A site built from exposed loops and a few strand residues poses an awkward chemical problem. Nonpolar groups lie among acids, bases and backbone atoms that water already satisfies, and a binder has to make up for the water it displaces. The target here, a DUF371 domain-containing protein, presented such a surface to a 76-residue helical minibinder. All structures and binding effects described here were computed, not measured.

Target sequence: MSDPTTTSDGGERKDDIDERERTLEEIIHARGHENVSAEHASTFEVSTDDFLTPAGDCILAIEADRAPADFDPEFVAACQQRDATITVTLEADGHRDSVRGRGDPELEFSSERSAVGRTSEYVDERTIALESEHAAEGFDRDLVDSLAAGADVTVTITVSVDD

Starting binder sequence: VKEELKNLSPEDKKIYKRIIELWEEYKKAMKKGDIKKIEEIIKELDKLEKKVENDELKEMIFQMKEKAEDTIYELR

A model of the two together, with the target as the first chain:
Amino acid sequence: MSDPTTTSDGGERKDDIDERERTLEEIIHARGHENVSAEHASTFEVSTDDFLTPAGDCILAIEADRAPADFDPEFVAACQQRDATITVTLEADGHRDSVRGRGDPELEFSSERSAVGRTSEYVDERTIALESEHAAEGFDRDLVDSLAAGADVTVTITVSVDD
Amino acid sequence: VKEELKNLSPEDKKIYKRIIELWEEYKKAMKKGDIKKIEEIIKELDKLEKKVENDELKEMIFQMKEKAEDTIYELR
């Protein structure tokens, strides 16, 4: 029963149960752009680029202050476990939405340019999560509207693994 | 789209119209899993990139090709 009774315990998870699960996170600050449409069916992306054209329909945010190559080695190692759950959360203007995918030993975290989540199992240097439950088109449309208005966005990437 | 697209040369206006058509063709091919069509679209984008002078259209072609290449890899 994986209900979302996610325990929202004041930022610390608790519970107590020692050693059953370990969670790490990385944060990227970026911003939206008037060309954000979030219509892509197989990927979503956060980019350090300073431009976005209408063709970039998977790109949710630009001018990101960090890329996968900047992430802490311990976070990367956790994402490289096949049983890792990777959750990507965007928050802008008080709107917030998340998507889950999985880790994989082949994830590289070597791109200096952008981070990509994919509904497939394809890995390149940008890929941070596989078998994502949805792509850009699945994000909440109120959030997407804020991104299309150019809002600042906080992207939080969380990895959970069983210890 | 930036306002620079309003001042395109006649040749770049033709390229812009073709880019928009190719984008629609790409979206349909992606949904059908039509790798061969996507490869044809990339080839035409390569030709347009060599002709286009406007920088914003160059950025658009770059992003279209990047997305199309990603799709081919994901469909294989």
């Amino acid at each position: 029963m994986s209900d979302p009774t996610t325990t929202s315990d004041g930022g610390e998870r608790k519970d107590d149960i020692d050693e059953r699960e370990r969670t790490l996170e990385e944060i990227i600050h970026a911003r939206g752009h008037e060309n954000v449409s979030a219509e892509h069916a197989s990927t979503f992306e956060v980019s350090t680029d300073d431009f976005l054209t209408p063709a970039g329909d998977c790109i949710l945010a630009i001018e990101a202050d960090r890329a996968p190559a900047d992430f802490d080695p311990e976070f990367v190692a956790a994402c490289q476990q096949r049983d890792a759950t990777i959750t990507v959360t965007l928050e802008a203007d008080g709107h917030r939405d998340s998507v889950r995918g999985r880790g994989d030993p082949e994830l590289e975290f070597s791109s200096e340019r952008s981070a990509v989540g994919r509904t497939s199992e394809y890995v390149d240097e940008r890929t941070i999560a596989l078998e994502s439950e949805h792509a850009a088109e699945g994000f909440d449309r109120d959030l997407v509207d804020s991104l299309a208005a150019g809002a600042d966005v906080t992207v939080t990437i969380t990895v959970s693994v069983d210890d | 789209v930036k306002e620079e697209l309003k001042n395109l040369s006649p040749e770049d206006k033709k390229i812009y119209k073709r880019i928009i058509e190719l984008w629609e063709e790409y979206k349909k091919a992606m949904k059908k899993g039509d790798i061969k069509k996507i490869e044809e679209i990339i080839k035409e984008l390569d030709k347009l990139e060599k002709k286009v002078e406007n920088d914003e259209l160059k950025e658009m072609i770059f992003q279209m090709k990047e997305k199309a290449e990603d799709t081919i890899y994901e469909l294989r």

The starting binder met the target mainly through its third helix. Binder residues E59, M60, F62 and Q63 lay along the target loop carrying F51 and T53, while binder residues E66, D70, Y73 and E74 faced a more polar region. From the first helix, W23 reached target A55. Each variant was made from the running best, initially this starting design, and compared with it.

## Variant 1: M30L

With M30L, in the first helix, the binder was predicted to hold the target about as firmly. Neither methionine nor leucine made a lasting contact with the target, so exchanging one nonpolar side chain for another apparently left the interface undisturbed. The starting design remained the running best.

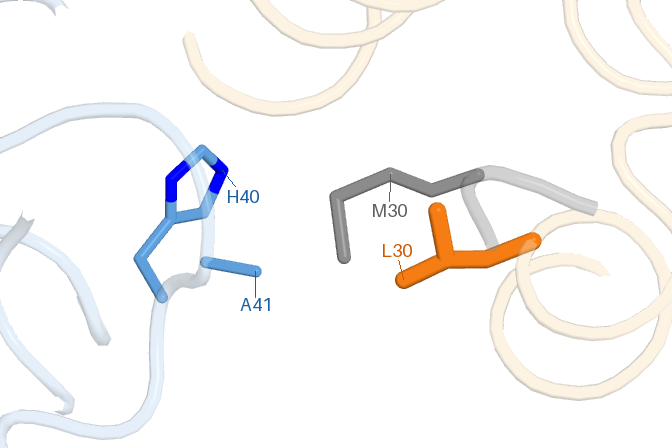
M30L near target H40 and A41, with the old side chain in gray, the new one in orange and the target's residues in blue. In every panel, a dashed line is a polar contact in that particular model; the text goes by what most predictions agree on, which may be fewer bonds.

## Variant 2: Y73K

The Y73K variant bound the target better in the predictions and became the running best. Near the end of the third helix, the tyrosine had rested against target Y122, and lysine did the same. Lysine's long carbon stem can lie along an aromatic ring, but the unchanged contact does not explain the gain.

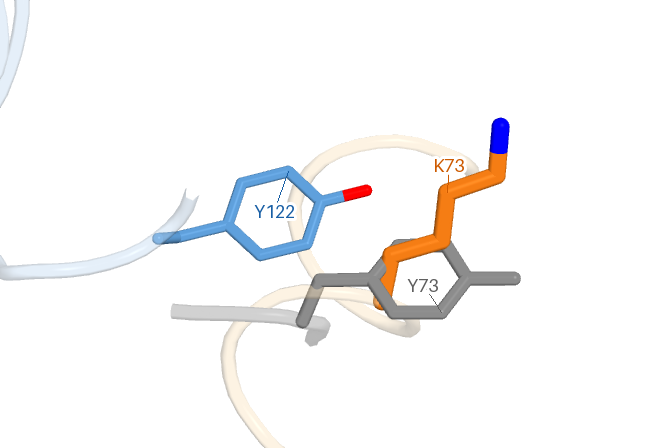
Y73K beside target Y122.

## Variant 3: D70Y

Swapping in D70Y left a far weaker predicted binder, and the substitution was dropped. This third-helix aspartate had formed a salt bridge with target R126, despite sitting near the like charge of target D124. With tyrosine, the binder could not be placed reliably on the target. Lost charge and added bulk were both plausible causes.

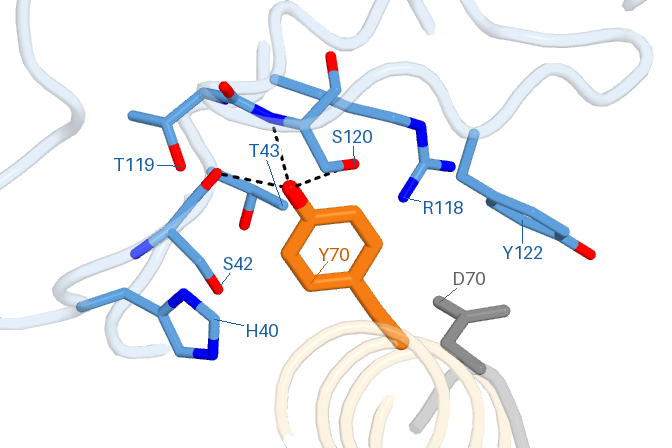
D70Y with target residues including S42, R118, S120 and Y122.

## Variant 4: E66Q

With E66Q, the modelled binder held the target less firmly, so glutamate stayed. Midway along the third helix, E66 had made a salt bridge with target R113, whereas glutamine only grazed target E45, R113 and R126. Glutamine is nearly the same size as glutamate but neutral, which suggests that the charge mattered.

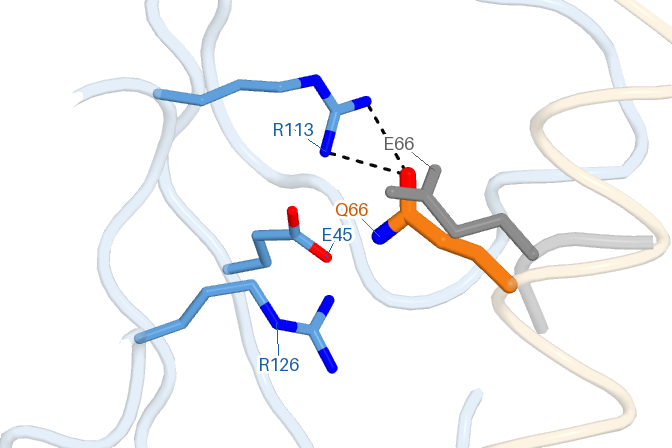
E66Q with target E45, R113 and R126.

## Variant 5: D70Q

The D70Q variant was predicted to bind far worse and was set aside. Aspartate had paired with target R126, but glutamine gave no trustworthy arrangement of the complex to inspect. Since a flexible, polar amide fared as poorly as tyrosine, the missing negative charge looked a likelier explanation than aromatic bulk alone.

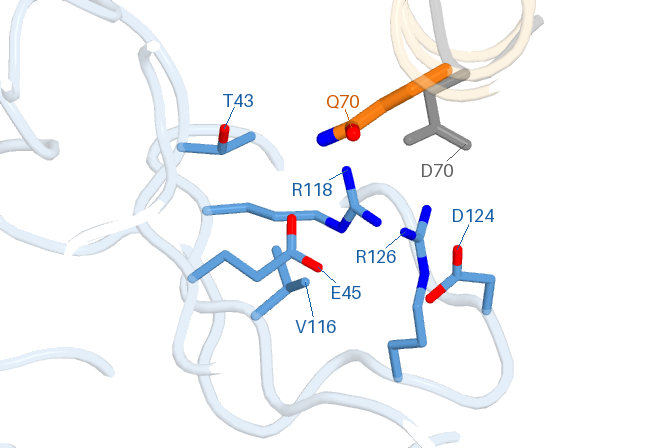
D70Q with target residues including R118, D124 and R126.

## Variant 6: E66S

Swapping in E66S weakened computed binding, leaving the running best unchanged. The salt bridge to target R113 disappeared, and the short serine made only glancing contact with target R126. Serine and glutamine can both form hydrogen bonds, yet neither seemed able to replace an acid facing an arginine.

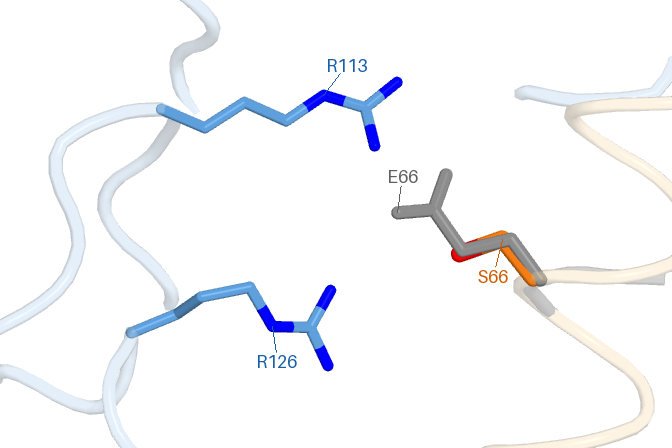
E66S with target R113 and R126.

## Variant 7: E66P and D70Y

With E66P and D70Y together, the binder was expected to hold the target far less firmly, and neither was kept. The acids that had paired with target R113 and R126 were gone, and no dependable binding geometry emerged. Proline also tends to disrupt helices, but D70Y alone had been very damaging, so proline's share could not be judged.

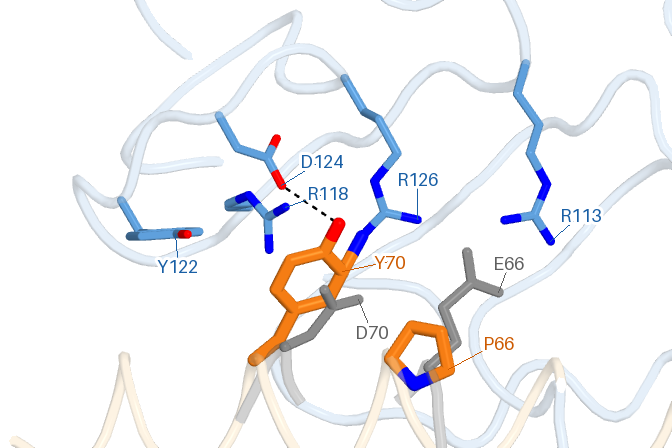
E66P and D70Y with target residues including R113, R118 and R126.

## Variant 8: E56Y and E59K

The variant carrying E56Y and E59K bound far better in the predictions, and both substitutions entered the running best. Early in the third helix, E56 had hardly reached target T53. Tyrosine settled against that residue and hydrogen-bonded to target N35, while K59 leaned on target F51 as the glutamate had. Farther along, binder E74 gained a hydrogen bond to target S42 and contact with target S120.

The tyrosine's new contacts offer one explanation, and removing negative charge near an acidic target offers another. Because the substitutions came together, neither can take the credit alone.

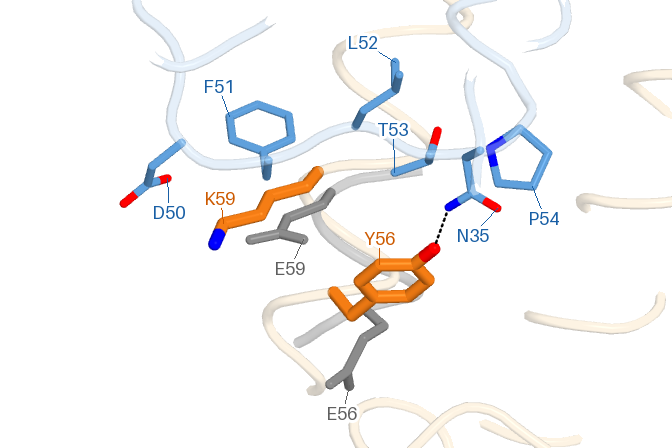
E56Y and E59K with target residues including N35, F51 and T53.

## Variant 9: E74N

Swapping in E74N made for a weaker predicted binder, so E74 was retained. Near the binder's C-terminus, the glutamate had formed a salt bridge with target R118, hydrogen-bonded to S42 and S120, and touched Y122. Asparagine still contacted the target serines and bonded to S120, but lost R118 and Y122, probably because it is shorter and uncharged. The hydrogen bond from binder Y56 to target N35 also disappeared.

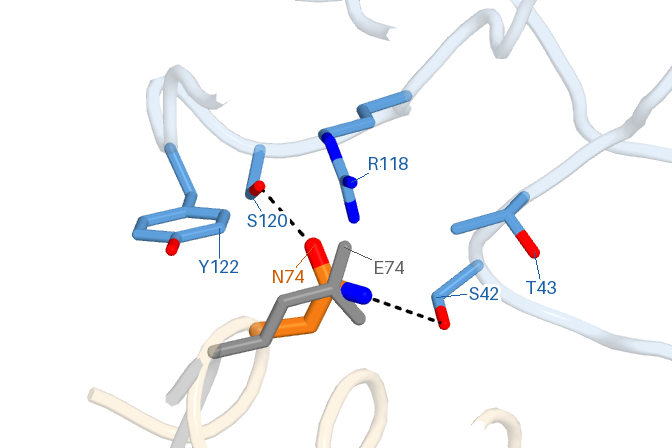
E74N with target residues including S42, R118, S120 and Y122.

## Variant 10: K2Y

With K2Y, the binder's computed hold on the target was about as firm as before. Position 2 lay in the N-terminal loop, where neither lysine nor tyrosine engaged the target consistently. An aromatic ring seemed to add little without a surface to settle on, and the lysine stayed.

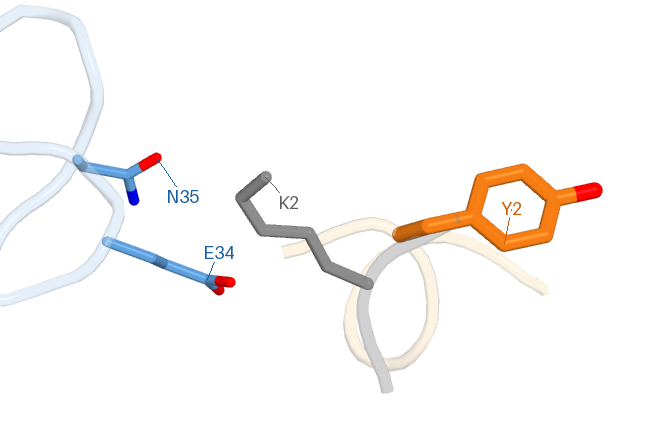
K2Y with target E34 and N35.

## Variant 11: D70V

The D70V variant was modelled as binding far worse and was discarded. In the running best, D70 formed salt bridges with target R118 and R126. Valine offered only contact with target Y122 in exchange. An aromatic, an amide and now a small nonpolar side chain had all fared badly here, consistent with the arginines needing a negative partner.

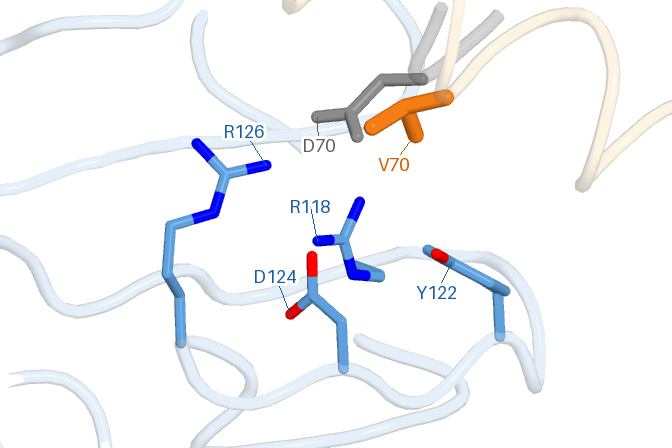
D70V with target R118, Y122, D124 and R126.

## Variant 12: Q63N

Swapping in Q63N left predicted binding far weaker, and glutamine was kept. From the middle of the third helix, Q63 had lain against target F51 while hydrogen-bonding to T53, including its backbone. Asparagine preserved the bonds to T53 but contacted target A55 and G56 instead of F51.

Elsewhere, binder Y56 lost its bond to target N35, and binder E74 lost its bond to target S42 and its contact with Y122. One reading is that a side chain shorter by a single carbon could reach T53 only by shifting the helix.

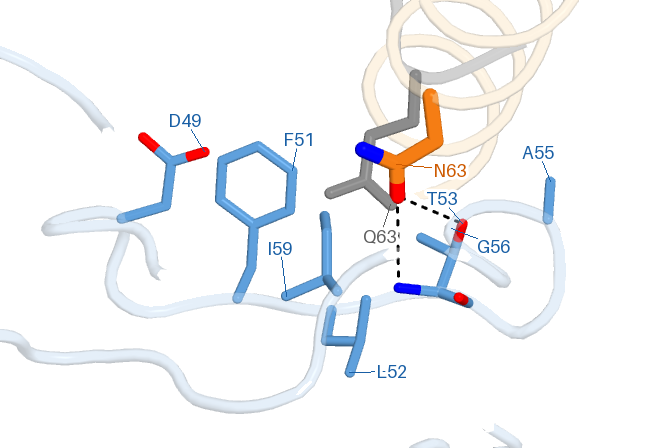
Q63N with target residues including F51, T53, A55 and G56.

## Variant 13: M60Y

With M60Y, the binder was predicted to hold the target more firmly, making this the running best. The third-helix methionine had touched only target T53, while tyrosine spread across T53, P54 and A55. Aromatic rings often sit well against proline, and the broader coverage may explain the gain. Binder Q63 also reached target G56.

There were apparent costs: binder D70 lost its salt bridge to target R118, binder E74 fitted less closely against target S120, and binder K67 approached the like charge of target R126.

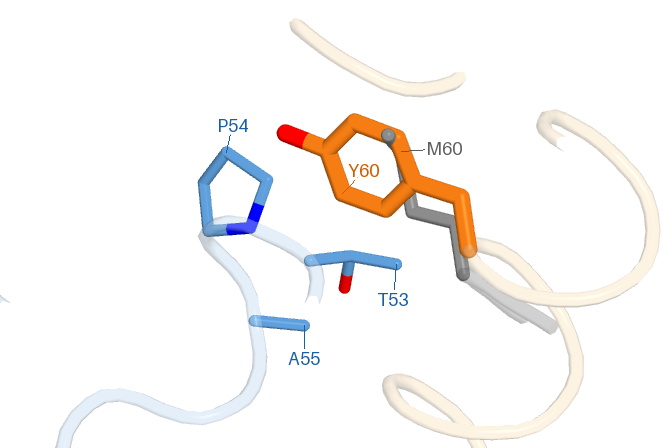
M60Y with target T53, P54 and A55.

## Variant 14: Y56L and K59Y

The variant combining Y56L and K59Y bound far worse in the calculations and was not carried forward. Y56 had rested on target T53, whereas leucine found no lasting partner. At position 59, tyrosine lay against target F51 just as lysine had. The lost contact points toward position 56, but removing the positive charge at 59 could also have mattered.

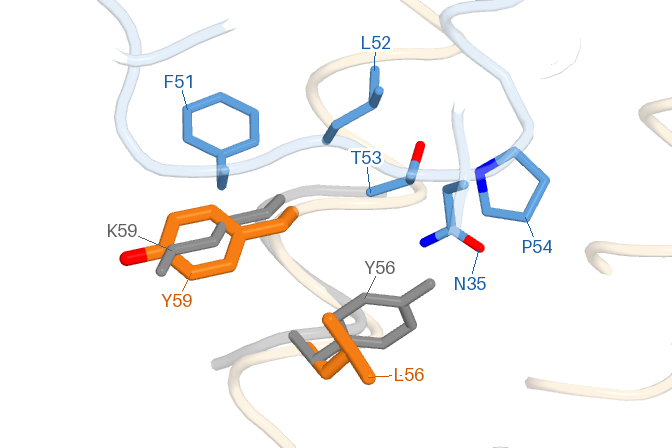
Y56L and K59Y with target residues including N35, F51 and T53.

## Variant 15: M30R

Swapping in M30R produced a stronger predicted binder, which became the running best. Methionine had only skimmed target H40. Arginine lay against that histidine, hydrogen-bonded to it and formed a salt bridge with target D57. Its length and charged tip probably supplied what leucine had not. The gain came even as binder F62 and K73 lost contact with target R113 and Y122, respectively, while binder D70 moved clear of target D124.

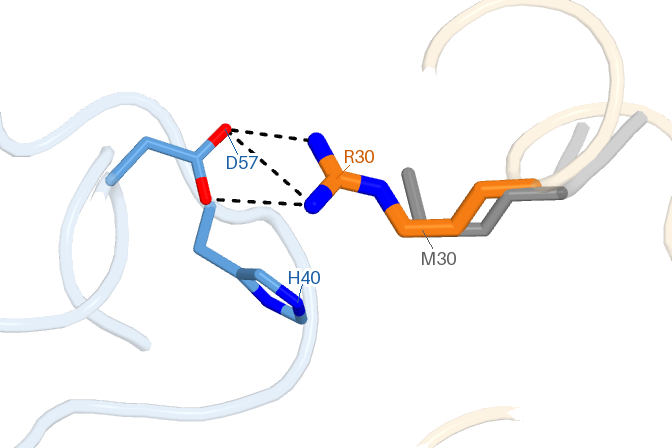
M30R with target H40 and D57.

## Variant 16: V1N and F62Q

With V1N and F62Q, the modelled binder held the target about as firmly, and the running best stood. The N-terminal valine had rested against target E34, which asparagine only brushed. In the third helix, glutamine gave up the contact between F62 and target F51. Either these contacts contributed little or the substitutions offset each other.

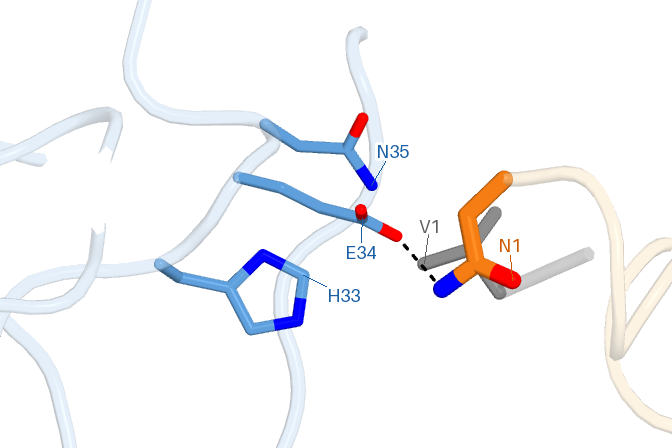
V1N with target H33, E34 and N35.

## Variant 17: R30N

The R30N variant was predicted to bind far worse, so arginine stayed. Short, neutral asparagine kept none of the interactions with target H40 and D57, supporting the idea that this position needed reach and positive charge. Binder W23, Y56 and Q63 also lost interactions with target P54, N35 and A55, respectively. Binder F62 and K73 regained their earlier contacts, evidently without making up the difference.

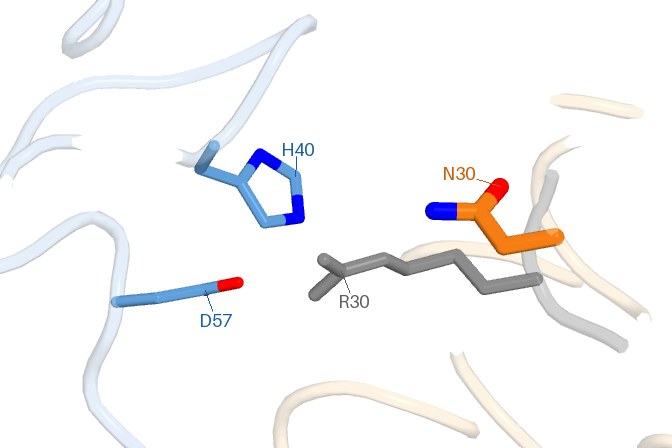
R30N with target H40 and D57.

## Variant 18: V1N

Swapping in V1N alone left an about equally good predicted binder, and valine was retained. Valine's contact with target E34 gave way to a hydrogen bond from the binder's backbone, while binder Y56 lost contact with target T53. Since V1N made little difference by itself, F62Q had probably been close to neutral too.

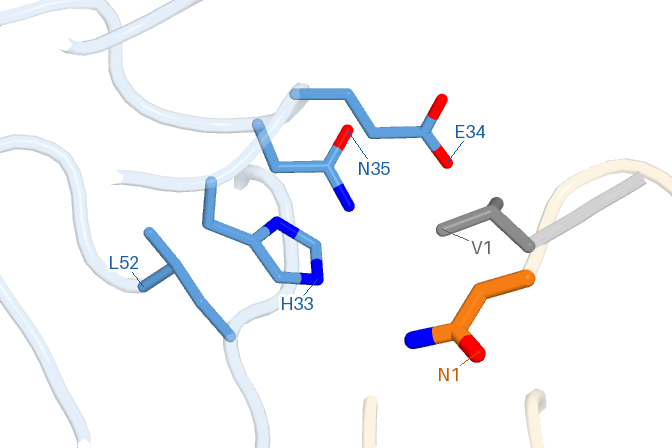
V1N with target H33, E34, N35 and L52.

## What this target wants from a binder

The best design overall was variant 15, carrying M30R, E56Y, E59K, M60Y and Y73K. It was predicted to bind far better than the start, and its interface was modelled with confidence.

Final binder sequence: VKEELKNLSPEDKKIYKRIIELWEEYKKARKKGDIKKIEEIIKELDKLEKKVENDYLKKYIFQMKEKAEDTIKELR

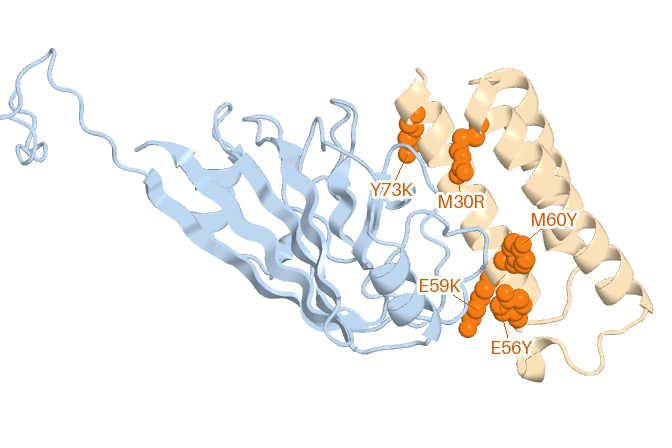
The whole final complex, with the target in pale blue, the binder in pale orange and the side chains that differ from the start as orange spheres.

The predictions favored a row of acids along the binder's third helix, facing the target's arginines. In the final design, binder E66 paired with target R113, D70 with R126, and E74 with R118. Every neutral replacement tried at these positions lowered predicted binding, most severely at 70.

Along the target loop from F51 to G56, the predictions favored broad contact around well-placed hydrogen bonds. That meant glutamine at binder position 63 to reach the loop's backbone, and tyrosine at 60 to cover T53 through A55. Binder Y56 and K59 were favored as a pair, their separate contributions unresolved. From the first helix, a long, positive arginine at 30 suited target H40 and D57.

Lysine was preferred to tyrosine at binder position 73 for reasons the contacts left unclear, while positions 1, 2 and probably 62 tolerated the changes tried. Binder W23, M64 and K67 also touched the target but were never varied. The changes to avoid, on these predictions, were neutralizing the acidic row, shortening Q63 or R30 to asparagine, and trading the Y56 and K59 pair for leucine and tyrosine.